Fitting a nanobody to a charged strand surface

A protein surface made of strands and lined with both acidic and basic side chains poses an awkward problem. A binder must displace water from those charges, pay for it with well-placed partners, and still find something nonpolar to lie against. Our example is a ribosomal subunit interface protein from Candidatus Magasanikbacteria, possibly a single domain of it.

The target sequence is: MTINIQCSNIESSGALKQYTETKLLTLTKFFDNIQKIDADIGVRDHHHNKGKKYYAEVNVYIPGKIVRVAKDTEDLYKAIDKVKDHLKVELQKIKEKMRRQDRRTIRDQKVYKPEVE

The starting nanobody sequence is: QVQLQESGGGLVQAGGSLRLSCTVSGRTLDVIVIGWFRQAAGKGREFVAAMDVRRDKTYHTDSVKGRFTISKDSAKNTMYLQMNSLKPEDTAVYYCAHARFTYGATSESRYINWGQGTQVTVSS

Co-folded model of the target and the binder:
Amino acid sequence: MTINIQCSNIESSGALKQYTETKLLTLTKFFDNIQKIDADIGVRDHHHNKGKKYYAEVNVYIPGKIVRVAKDTEDLYKAIDKVKDHLKVELQKIKEKMRRQDRRTIRDQKVYKPEVE
Amino acid sequence: QVQLQESGGGLVQAGGSLRLSCTVSGRTLDVIVIGWFRQAAGKGREFVAAMDVRRDKTYHTDSVKGRFTISKDSAKNTMYLQMNSLKPEDTAVYYCAHARFTYGATSESRYINWGQGTQVTVSS
Repeated sequence: MTINIQCSNIESSGALKQYTETKLLTLTKFFDNIQKIDADIGVRDHHHNKGKKYYAEVNVYIPGKIVRVAKDTEDLYKAIDKVKDHLKVELQKIKEKMRRQDRRTIRDQKVYKPEVE
Repeated sequence: QVQLQESGGGLVQAGGSLRLSCTVSGRTLDVIVIGWFRQAAGKGREFVAAMDVRRDKTYHTDSVKGRFTISKDSAKNTMYLQMNSLKPEDTAVYYCAHARFTYGATSESRYINWGQGTQVTVSS
């Protein structure tokens, strides 16, 4: 699993990239089989967002789907934190929906001799 | 990785209509935004319209707003630019391109792979 971080209209730093990577890696605790994560973090070029000039946009790639969240804030680290927290919620929803679909599929199949696991 | 191919350009009289197509192939999962840009002879490439193809959210430059409509056919991996009420100043080579992020979608520097272009000529 790879995490690709792009910085826009800010200078990239090792500390910023490490913070972002560390935060986004925690998402693997809430969803199996994350394939990659693409992140764009920084300052907006043309904005009149009353003090909210920082943003984070993150795309989490899972099989057949991309989970995407973006946040604008007054503090870049806060934007990263908010995006990670929102992604956690979305990934948990997807995981539960998959569990319900699996239960329905098993129930709808006429399995005469269930396997021993 | 991602390849894009435009089609549907041609010669049309002012007030007429054309529909451009952008067919996408390769790693289509990496495509988040598809945008249309145009370049008139002797000028820079300018933004026309774009779509976040996962959320069906569209963006248009002011000069084409209300005249151009962007849409998609996901089964064919194709995006369309319907151009109505065409004017001579719409004459240009039209390019489609893709990006991984929605921020800065009006800036050509955010776009990764580009098509070869299709000529649109609007006569008086």

Residues are numbered sequentially along each chain, with no antibody scheme. All structures and binding effects here come from computation, not from laboratory measurement. Each mutation is in the binder, and each mutant is compared with the template, the best design so far.

The R54->P + Y103->F form of the binder is predicted to grip the target far less tightly. In the template, R54 in CDR2 only grazes target I66 and R68. Y103 in CDR3 lies against target R44 and Y55 and hydrogen bonds to the backbone of target D45. Phenylalanine lacks the hydroxyl and proline constrains the loop, but with no reliable pose we cannot say which matters.

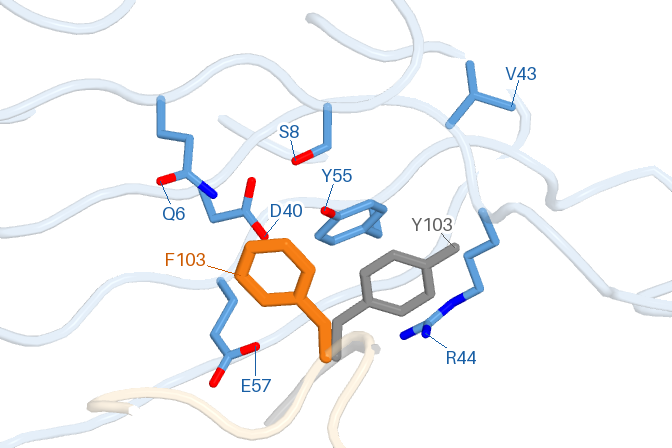
Y103->F overlaid on the template's pose near target R44, Y55 and E57, with the old side chain gray, the new one orange and the target's residues blue. Dashes in these pictures mark polar contacts in a single prediction; a bond that most other predictions lack is treated as absent in the text.

Next comes D52->Q + F101->H, which greatly hurts predicted binding. D52 in CDR2 forms a salt bridge with target R68, and F101 in CDR3 rests across target D38, A39, D40 and E57. The mutant has no dependable pose. Either the lost charge or the smaller, more polar ring could be responsible.

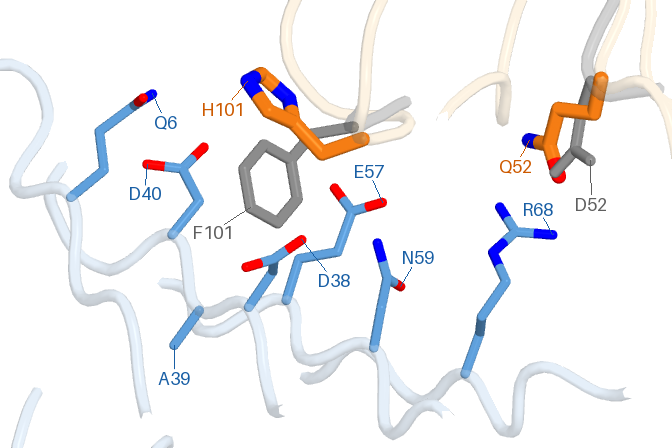
D52->Q and F101->H overlaid on the template's pose near target D38, D40, E57 and R68.

R55->E + Y103->D is probably a much worse binder, according to the model. R55 in CDR2 lies along target R68 and hydrogen bonds to its backbone, despite their like charges. Glutamate might seem a better partner, but it cannot donate that bond, while aspartate at 103 brings negative charge near target D45 and E57. Both explanations are conjecture, as no convincing complex emerges.

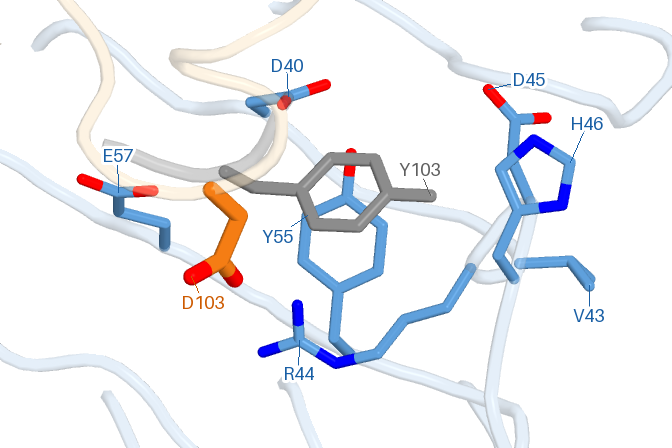
Y103->D overlaid on the template's pose near target R44, D45, Y55 and E57.

Against the target, F101->S + Y103->W is predicted to perform far worse than the template. Serine gives up the ring that covers target D38 to D40, and tryptophan asks for more room beside target R44 and Y55. The model cannot place this binder with confidence.

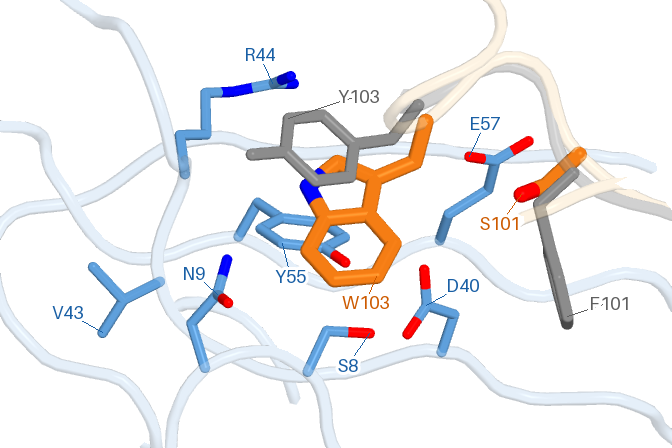
F101->S and Y103->W overlaid on the template's pose near target D40, R44, Y55 and E57.

With D52->G + F101->H, the computed grip is much weaker. Glycine removes the side chain that pairs with target R68, and the pose is again uncertain. Histidine at 101 now appears in two poor mutants, but both also lose D52, so we cannot blame it alone.

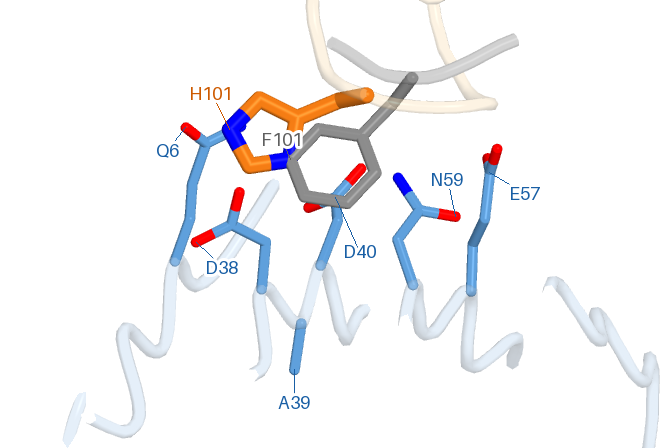
F101->H overlaid on the template's pose near target D38, A39, D40 and E57.

Evaluating R54->K + Y103->E shows a large loss of predicted binding. Lysine keeps the charge at a position with little contact. Suspicion therefore falls on glutamate, which replaces the ring against target Y55 with an acid near target E57, though there is no trustworthy pose to check.

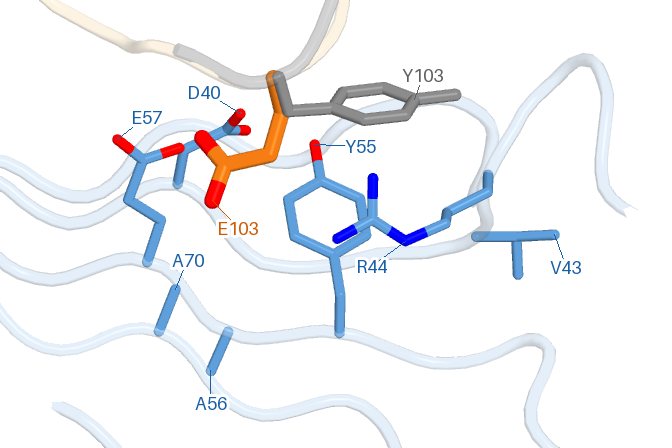
Y103->E overlaid on the template's pose near target D40, R44, Y55 and E57.

R55->K + F101->Y is expected to be a far poorer binder, and yields no reliable pose. Both mutations look conservative. Yet lysine lacks the flat guanidinium group that may suit lying along target R68, and tyrosine's hydroxyl needs space and a partner among the target acids around F101.

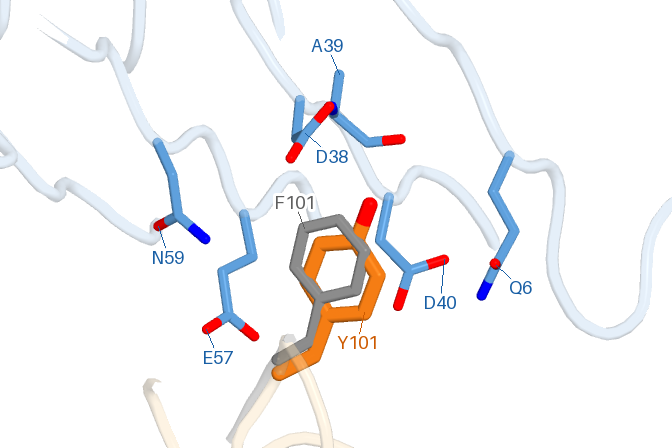
F101->Y overlaid on the template's pose near target D38, A39, D40 and E57.

The L29->V + T102->Y variant performs on par with the template in the prediction. In CDR1, the shorter valine nearly loses leucine's contact with target I66. In CDR3, tyrosine keeps the backbone hydrogen bond to target E57 but loses threonine's side-chain bond. The pose shifts: F101 reaches target Q6, and Y103 reaches target A70 while releasing the target D45 backbone. Gains may offset losses, and the starting design remains the template.

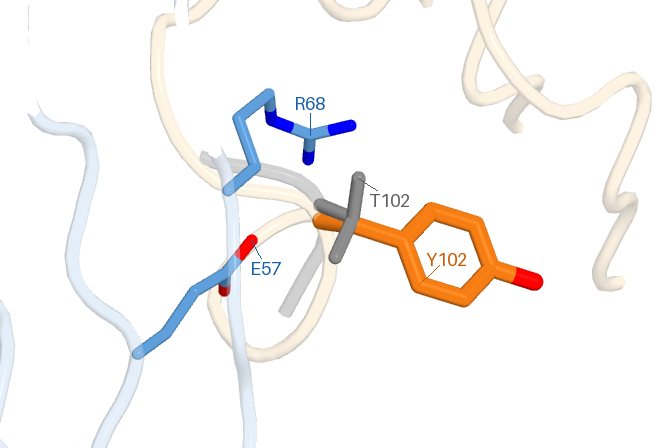
T102->Y beside target E57 and R68.

The L29->R form is predicted to grip the target more tightly. Where leucine rests on target I66, arginine hydrogen bonds to target Q35 and to the backbone of target I62 and K65. Its long side chain, tipped with several donors, seems well suited to these polar groups, even though binder R100 now sits near the like charge of target K36. This single mutation earns the credit and enters the template.

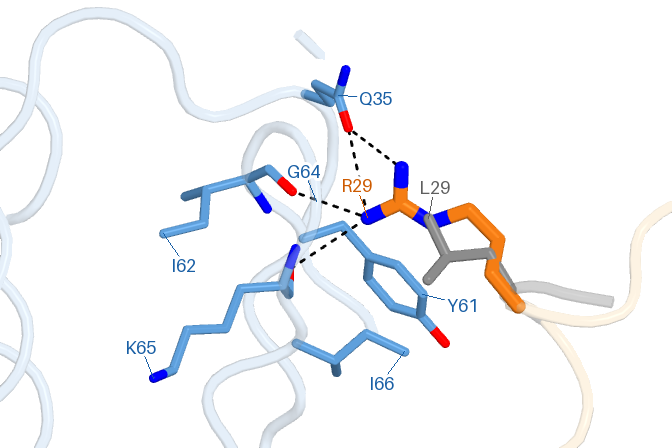
L29->R among target Q35, Y61, I62, K65 and I66.

Turning to G104->L + S107->R, we find that it helps predicted binding. Neither original CDR3 residue has a steady target contact. Now L104 lies against target R44 and D45, while R107 hydrogen bonds to target N9 and forms a salt bridge with target D45. Y103 trades its bond to the target D45 backbone for contact with target E57 and A70, and R29 settles against target Y61. The pair plausibly extends the interface over the target's loops, and both mutations are carried forward.

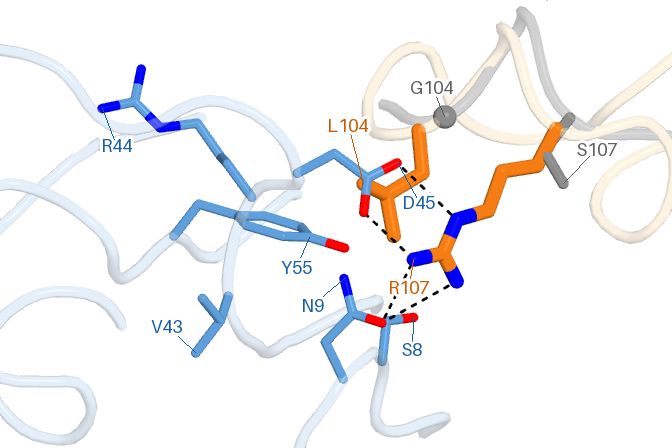
G104->L and S107->R near target N9, R44, D45 and Y55.

The model rates D52->S + R107->T a much worse binder. Serine loses the salt bridge to target R68, and binder I32 and R55 also stop resting against that residue. Threonine gives up the bonds to target N9 and D45, merely brushing the latter. With two salt bridges gone at once, neither loss can be weighed separately.

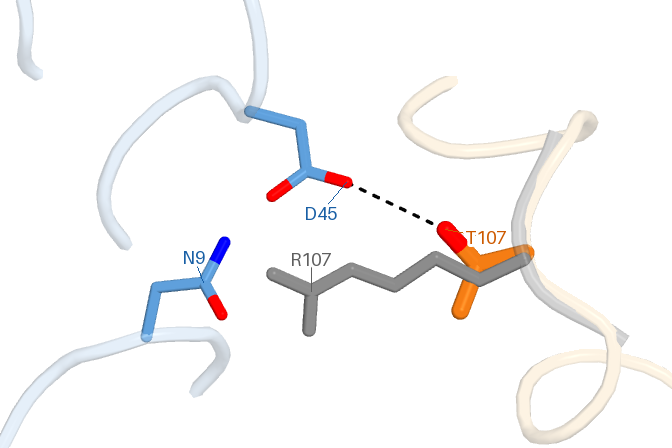
R107->T beside target N9 and D45.

F101->Y + Y103->L is computed to fall far below the template. By now F101 also touches target Q6, and Y103 spans target R44, Y55, E57, A70 and D72, hydrogen bonding to the last. Leucine can neither reach as far nor make that bond, and tyrosine at 101 again adds a hydroxyl. No credible pose remains.

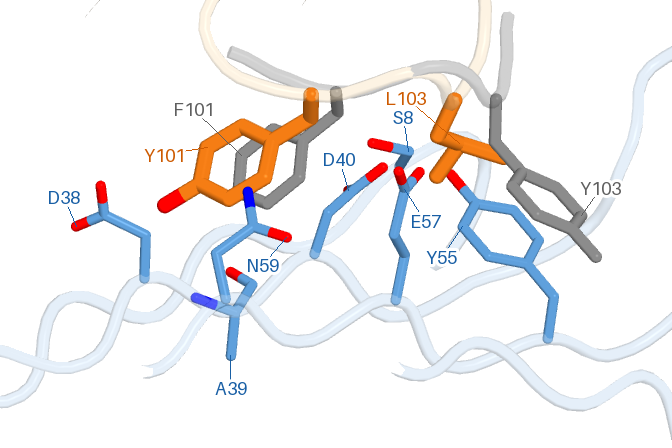
F101->Y and Y103->L overlaid on the template's pose near target D38, D40, Y55 and E57.

The D56->G + Y103->R form is expected to grip about as tightly as the template. Position 56 in CDR2 has no lasting target contact before or after. R103 loses contact with target R44 and A70, but keeps target Y55 and the backbone bond to target E57, and forms a salt bridge with target D72. Binder R27 comes near the like charge of target K36. A long, flat-ended hydrogen bond donor can apparently stand in for tyrosine here. The template is unchanged.

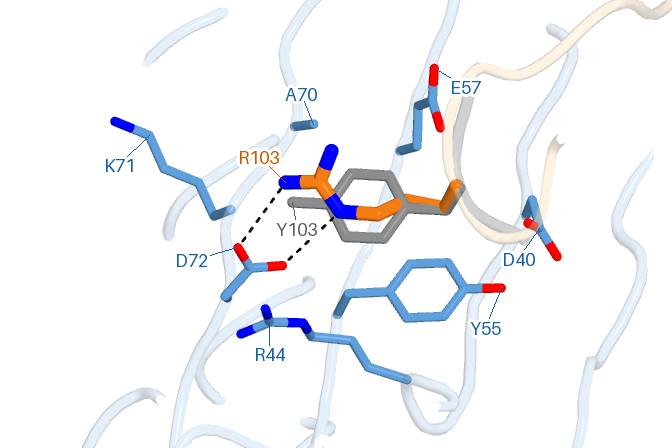
Y103->R near target R44, Y55, E57 and D72.

For D30->T + F101->L, predicted binding suffers greatly. Threonine cannot keep the salt bridge from D30 in CDR1 to target K36, and leucine replaces a flat ring with a branched chain over target D38 to D40. The pose is too uncertain to separate these effects.

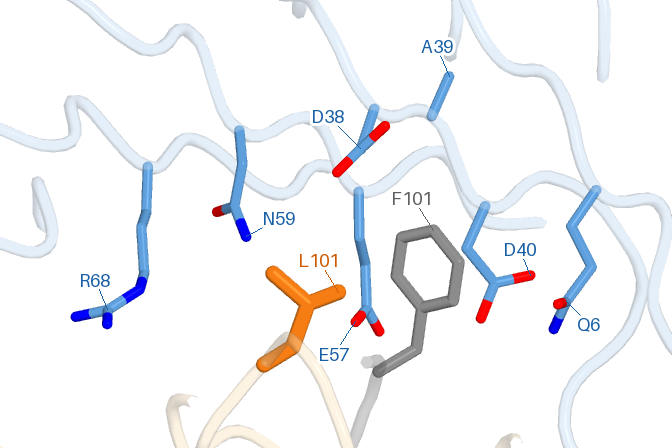
F101->L overlaid on the template's pose near target Q6, D38, D40 and E57.

R54->Y + R110->K is probably a better binder, by prediction. Y54 rests on target I66, which arginine only skims. K110 in CDR3 retains the hydrogen bond to target S8 and the salt bridge to target D40. L104 gains contact with target Y55, while R27 approaches the like charge of target K36. The ring on a nonpolar side chain is an attractive explanation, but neither mutation is tested alone. Both are kept.

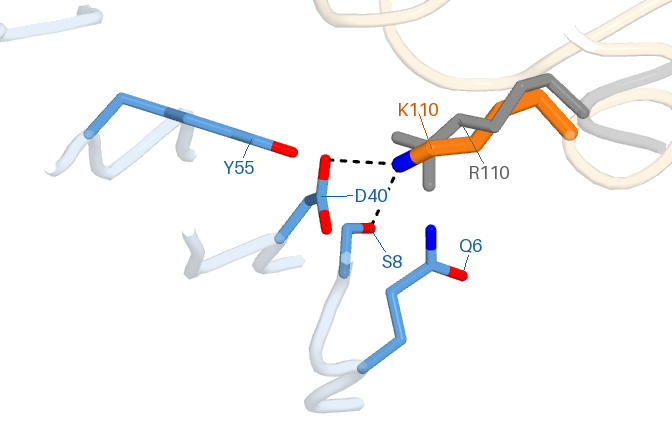
R110->K near target Q6, S8, D40 and Y55.

The best design overall carries L29->R + R54->Y + G104->L + S107->R + R110->K. It is predicted to bind far better than the start, with a confidently modelled interface.

Its sequence is: QVQLQESGGGLVQAGGSLRLSCTVSGRTRDVIVIGWFRQAAGKGREFVAAMDVYRDKTYHTDSVKGRFTISKDSAKNTMYLQMNSLKPEDTAVYYCAHARFTYLATRESKYINWGQGTQVTVSS

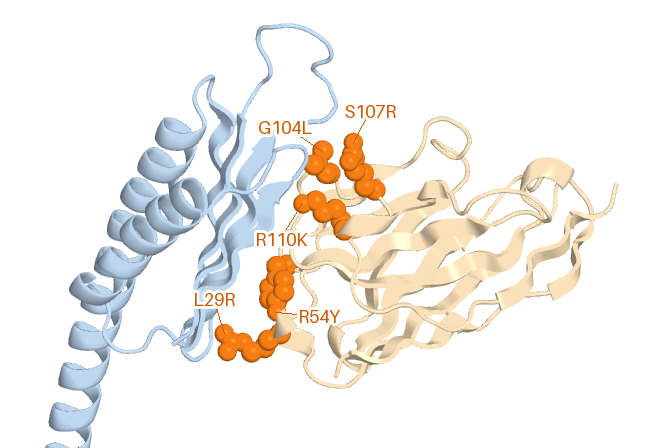
The whole final complex, with the target pale blue, the binder pale orange and the side chains that differ from the start as orange spheres.

What does this target want? The predictions favor a CDR3 that hydrogen bonds through its backbone to target N59 and E57, with phenylalanine at 101 and tyrosine, or perhaps arginine, at 103. They favor positive side chains at binder 100, 107 and 110, facing target D38, D45 and D40, and acids at binder 30 and 52, facing target K36 and R68. Arginine at 29 supplies donors to the target backbone, as the original arginine does at 55. Leucine at 104 and tyrosine at 54 add packing at the edges.

The predictions disfavor replacing F101, removing the charge of D52, or putting an acid at 103. Each warning rests on paired mutations, so treat it as a recurring pattern whose individual causes remain unproven. In this run, the predicted gains come from preserving the central contacts and adding well-matched ones around them.